The starting design is a 90-residue minibinder that lays helices 1 and 3 against the ACT-like domain of Staphylococcus aureus biosynthetic L-threonine dehydratase, IlvA.

Target: HYFILNFPQRPGALREFVNDVLGPQDDITKFEYLKKSSQNTGTVIIGIQLKDHDDLIQLKQRVNHFDPSNIYINE

Starting design: SIEKYMNEIDDIAFKAVQKLFEMRDKGVSSKKIRKFVLKFKNKVKKLEKKFKKKYKKVKKDKHKILILFKFAILQAESLAEFILKEKENN

Helix 1 follows the target's Q9–G12 loop and reaches its R15 and K36. Helix 3 covers a hydrophobic patch around target L14 and F31 and hydrogen-bonds to the neighboring strands.

All structures and binding outcomes here are computed, not measured. Each design mutates the reference, the best design so far, and its mutations carry forward only where stated.

## Design 1

In K70M+F71M+L79W, the original K70 salt-bridges target D27, F71 fills the hydrophobic patch, and L79 touches target Y33. The combination doesn't appreciably move predicted binding. M70 loses the salt bridge and M71 covers less, while W79 hydrogen-bonds to target Y33, so losses and gains may cancel.

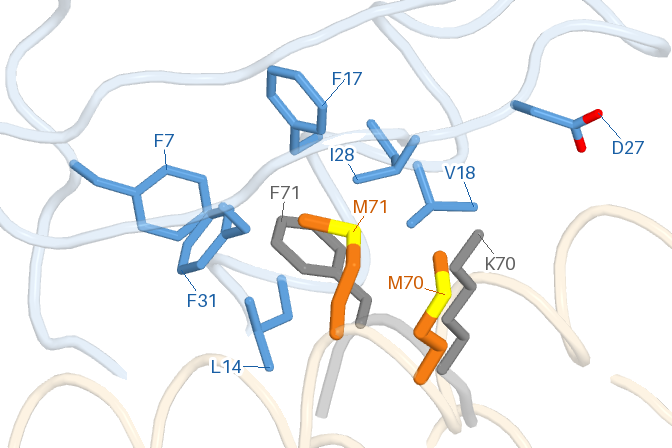
F71M and K70M (old side chains gray, new orange) beside target residues (blue) including L14, D27 and F31. Here and below, any dashes link polar atoms that lie close in one sampled model; the text follows the consensus of the predictions, so the two can differ.

## Design 2

H63V+I67K replaces a histidine bonded to the target's D26 backbone and an isoleucine resting on its D27 and I28. Against the reference, it ranks lower for predicted binding. V63 only grazes target P24, and K67 bonds to the nearby loop backbone, perhaps too little return for partly burying a charge.

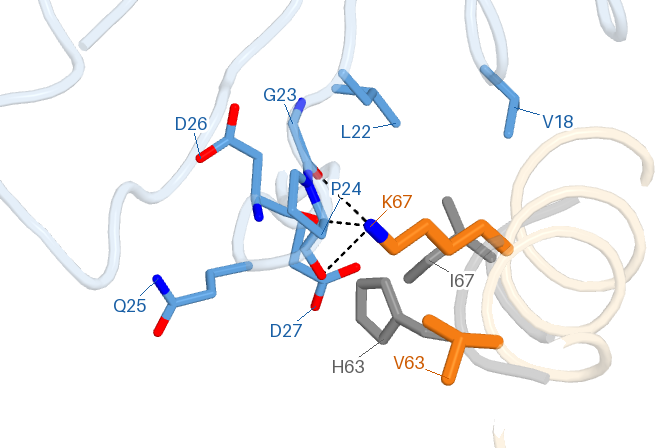
I67K and H63V with target V18 and L22–D27.

## Design 3

F14Y+F21Q changes phenylalanines lying against target Q9–P11 and target Q9 and K36, respectively. Swapped in, the pair greatly boosts predicted binding and becomes the reference. Y14 keeps the same partners, while Q21 and binder R24 hydrogen-bond to target K36. A polar neighbor plausibly suits that lysine, though neither mutation is tested alone.

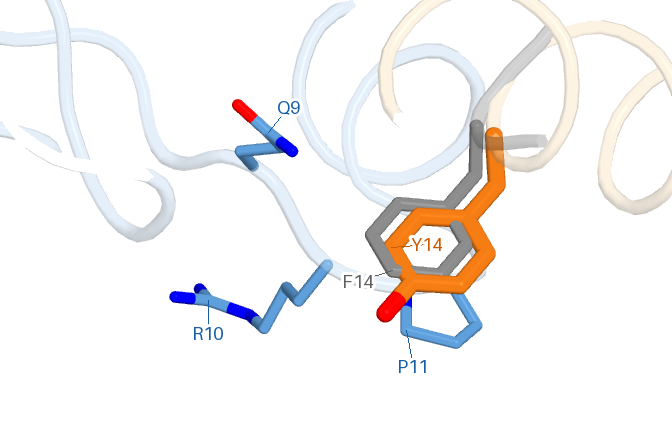
F14Y with target Q9, R10 and P11.

## Design 4

E3Y+Q75T alters a glutamate paired with target R15 and a glutamine touching target L14, F31 and Y33. It seems neutral in the prediction. Y3 finds no steady partner and T75 keeps target L14 and F31, suggesting the lost contacts are dispensable.

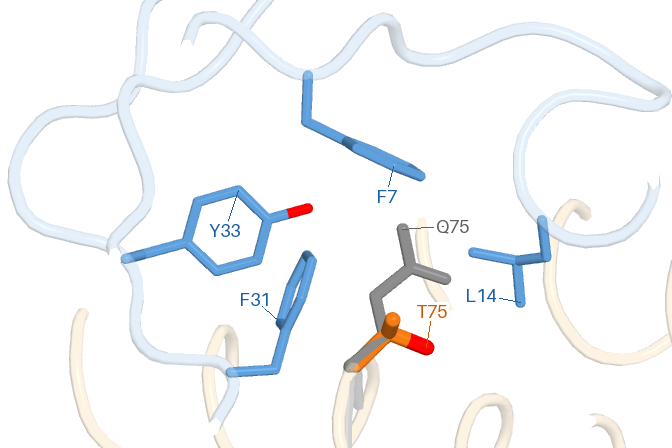
Q75T with target F7, L14, F31 and Y33.

## Design 5

Y14F+L79M changes the tyrosine on target Q9–P11 and the leucine on target Y33 and K36. This binder is predicted to perform like the reference. Both positions keep their partners, hinting that the Y14 hydroxyl matters little and that Design 3 owes more to Q21.

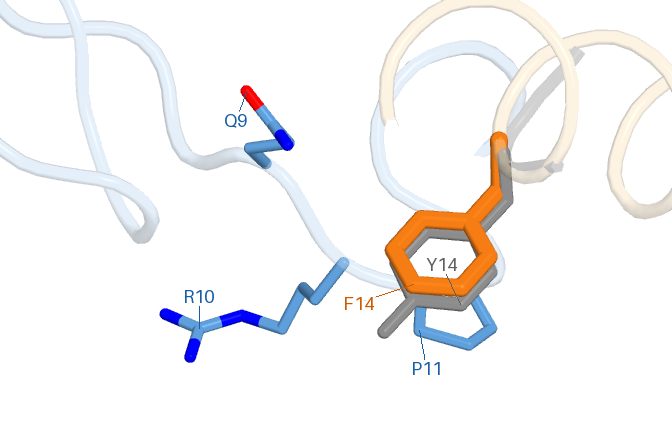
Y14F with target Q9, R10 and P11.

## Design 6

L68F+L79W enlarges two leucines, one against target L14, R15 and V18, the other against target Y33 and K36. The predicted result is a large loss in binding. Their partners are unchanged, but binder Q21 and D10 lose contacts. Since Design 1 tolerates W79, crowding at position 68 is the likelier cause.

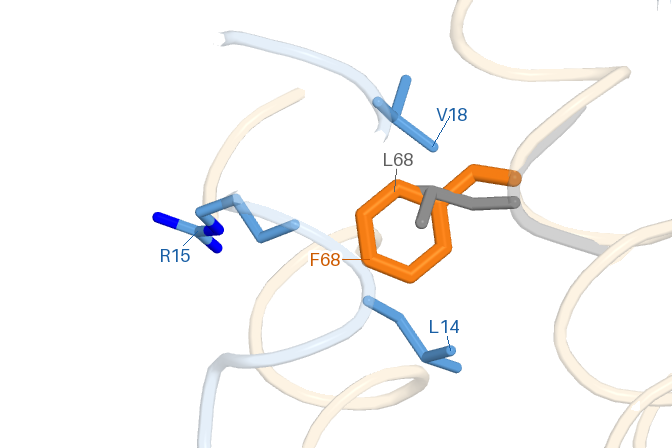
L68F with target L14, R15 and V18.

## Design 7

V17H+H63I replaces the valine on target Q9 and the histidine along target P24–D26. The pair leaves predicted binding about level. H17 bonds to target K36 in place of binder Q21, and I63 makes little contact. H63 thus looks replaceable, which points toward K67 as the trouble in Design 2.

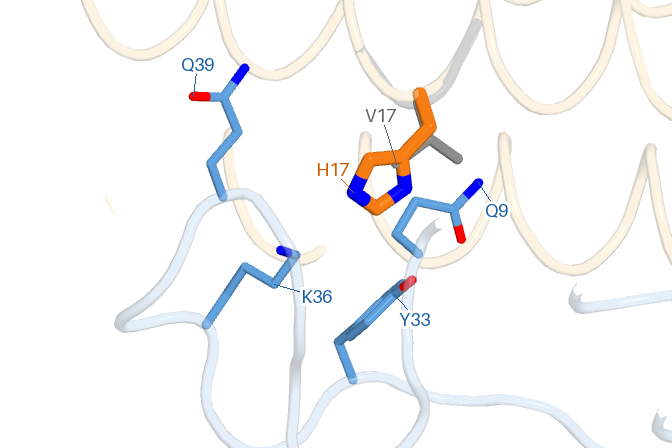
V17H with target Q9, Y33, K36 and Q39.

## Design 8

Q75K+F82N changes a glutamine bonded to target Y33 and a phenylalanine spanning target Y33–K36. It ranks far below the reference for predicted binding. K75 bonds to target Q9 but sits among hydrophobic residues, and N82 covers less strand. Charge burial, loss of the ring, or both could be responsible.

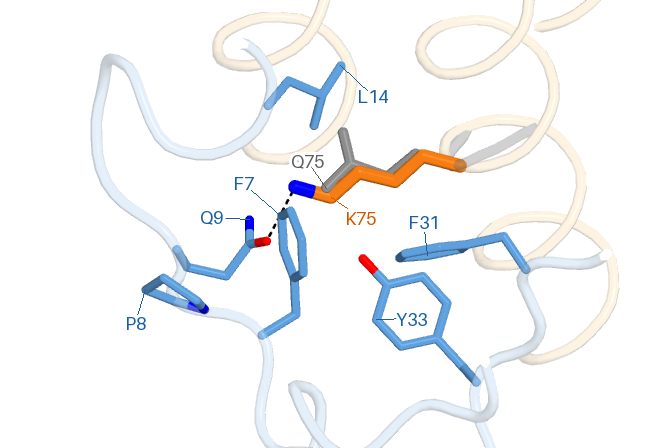
Q75K with target F7, Q9, L14, F31 and Y33.

## Design 9

V17L+S78I replaces the valine on target Q9 and a serine bonded to the target's F31 and Y33 backbone. The change severely impairs predicted binding. L17 keeps its partner, while I78 presses on target F31–Y33 without those bonds. A branched side chain may be too bulky so near the strand.

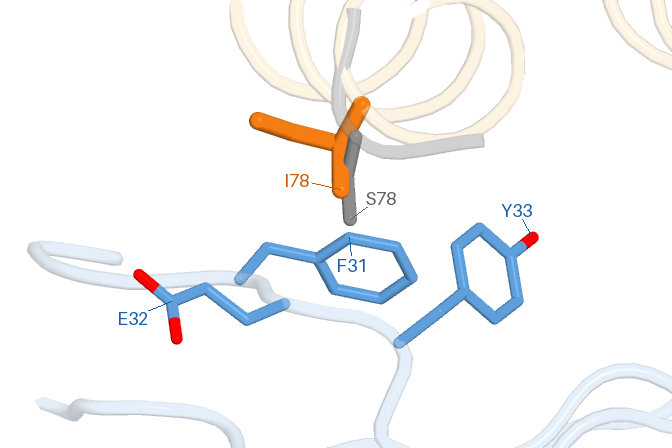
S78I with target F31, E32 and Y33.

## Design 10

F71L+S78A+F82Y alters the ring in the hydrophobic patch, the strand-bonded serine and the ring along target Y33–K36. It seems to help predicted binding slightly and becomes the reference. L71 touches just target L14 and F31, A78 rests on the strand, and Y82 bonds to the target's K36 backbone. That bond may offset the lost contacts, and the serine's bonds appear optional.

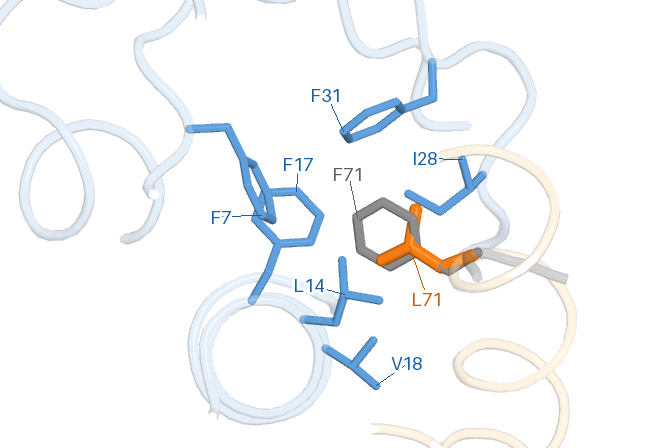
F71L with target F7, L14, F17, V18, I28 and F31.

## Design 11

S1G+V58Q changes two loop residues with no steady target contact. The resulting binder performs like the reference in the prediction. Neither new residue engages the target, which probably explains the indifference.

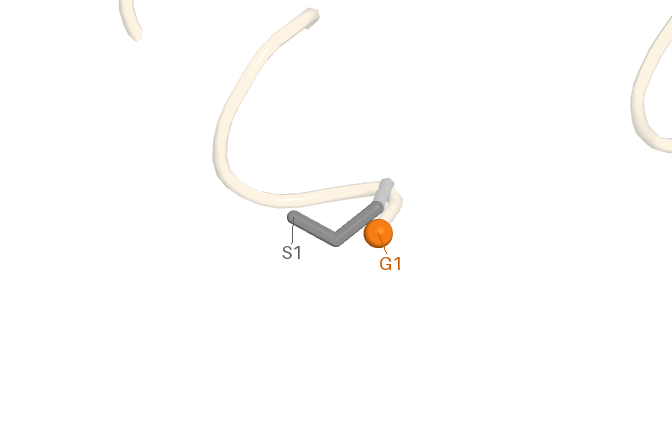
S1G, with no target residue near enough to draw.

## Design 12

Y14W+L71M replaces the tyrosine on target Q9–P11 and the leucine on target L14 and F31. The computed result is a loss in binding. W14 keeps the loop contacts and M71 adds target F17 and I28, while binder M6 and Q75 lose contacts. These shifts don't clearly explain the drop.

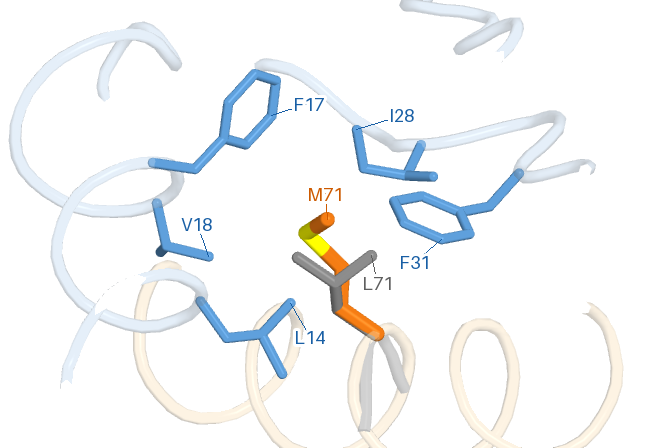
L71M with target L14, F17, V18, I28 and F31.

## Design 13

E81K+K85E reverses two helix 3 charges, neither in steady contact with the target. The swap doesn't noticeably move predicted binding. K81 gains a salt bridge to target E32, possibly too exposed to water to add much.

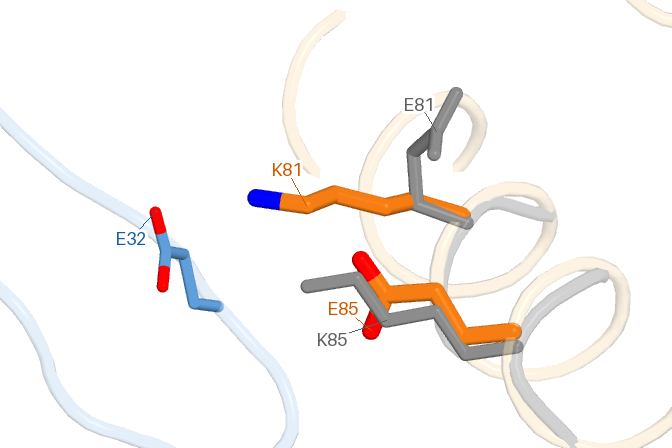
E81K and K85E with target E32.

## Design 14

I12L+I67V changes one isoleucine off the interface and another touching target D27. It ranks slightly higher for predicted binding and becomes the reference. L12 stays out of contact, V67 only brushes the target, and binder Q18 gains a hydrogen bond to target Q9. The helices may settle a little differently, but the cause is unclear.

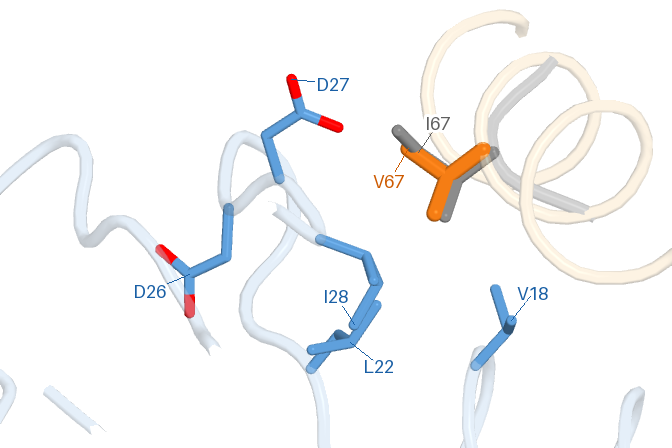
I67V with target V18, L22 and D26–I28.

## Design 15

Q18S+Q21L replaces the glutamine bonded to target Q9 and another now only skimming target Q9, K36 and Q39. Swapped in, the pair impairs predicted binding. S18 loses the bond, and L21 lies against target Q9 and K36. Short reach at 18 or a greasy group at 21 may suit this polar surface poorly.

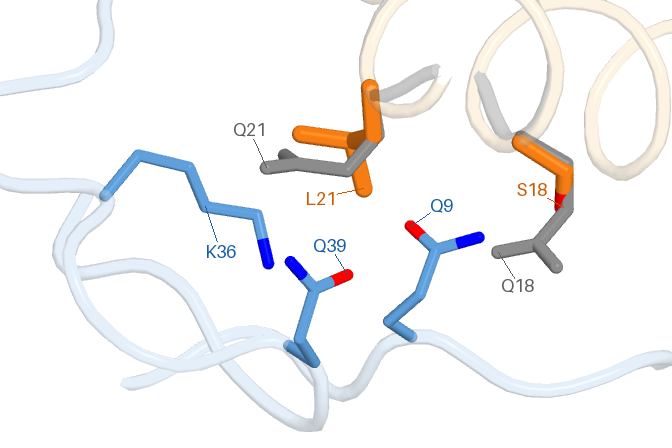
Q21L and Q18S with target Q9, K36 and Q39.

## Design 16

L71F+A78Y+L79F enlarges three residues that together cover target L14, F31, Y33 and K36. It seems to hurt predicted binding badly. F71 regains its broad contacts, Y78 meets target F31 and E32, and F79 keeps its partners, but binder V17 and Q18 let go of target Q9. As in Design 9, bulk at 78 is a suspect.

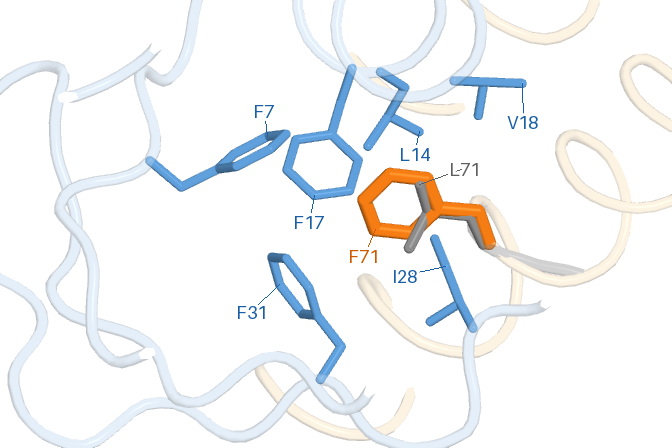
L71F with target F7, L14, F17, V18, I28 and F31.

## Design 17

Y14F+Q21F+Y82F changes the tyrosine on target Q9–P11, the glutamine near target K36 and the tyrosine bonded to that lysine's backbone. This binder is predicted to fall far short of the reference. All three rings make contact, but position 82 and binder Q18 and R24 lose hydrogen bonds. Since Design 5 tolerates F14, lost polarity at 21 or 82 is the likelier reason.

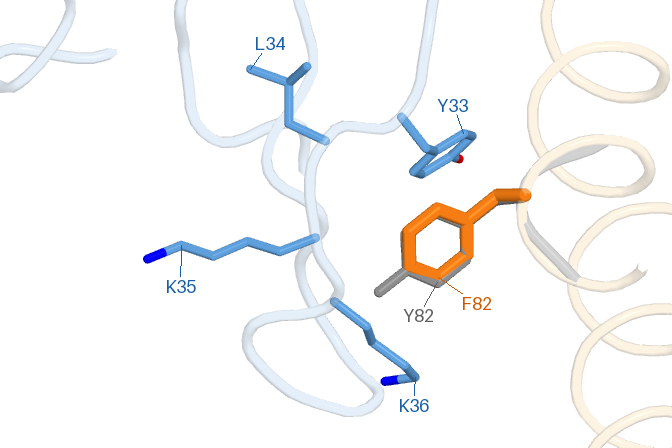
Y82F with target Y33–K36.

## Design 18

Q21S+A72W alters two lightly engaged residues, the glutamine near target Q9, K36 and Q39 and an alanine near target L14. The predicted result is a loss in binding. S21 touches target Q39, W72 adds little contact, and binder E3 and D10 lose bonds to target R15. The tryptophan may displace helix 1, or serine may be a poor substitute for glutamine.

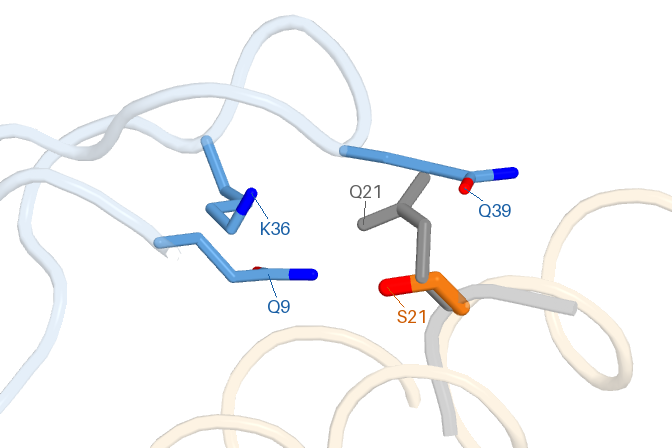
Q21S with target Q9, K36 and Q39.

## What the predictions favor

Design 14 is the best overall, carrying I12L+F14Y+F21Q+I67V+F71L+S78A+F82Y. It ranks far above the start for predicted binding, and its interface is modelled with confidence.

Final design: SIEKYMNEIDDLAYKAVQKLQEMRDKGVSSKKIRKFVLKFKNKVKKLEKKFKKKYKKVKKDKHKILVLFKLAILQAEALAEYILKEKENN

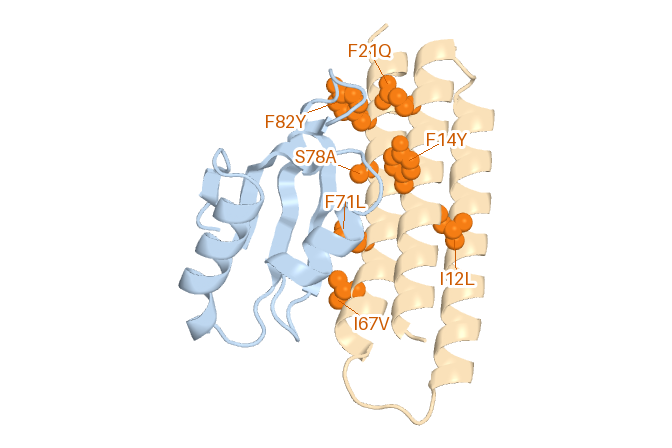
The final complex, with the target pale blue, the binder pale orange and side chains changed from the start as orange spheres.

Because mutations come in groups, preferences at single positions are inferences. On helix 1, the predictions favor tyrosine or phenylalanine at 14 over target Q9–P11, and glutamines at 18 and 21 near target Q9 and K36. Binder N7 and D10 bond to target R15, and R24 to the target's K36 backbone, though none of the three is varied.

On helix 3, they favor moderate hydrophobic side chains: leucines at 68, 71, 74 and 79 across target L14, V18, I28, F31 and Y33. Position 78 does best small, as alanine or serine, 75 uncharged, and 82 aromatic, with tyrosine adding a backbone bond. Positions 3, 63, 81 and 85 appear tolerant.

The predictions disfavor designs with bulk at 68, 72 or 78, tryptophan at 14, lysine at 67 or 75, or a hydrophobic residue at 21. They reward a close fit to the hydrophobic patch and polar partners for the loops more than extra contact alone.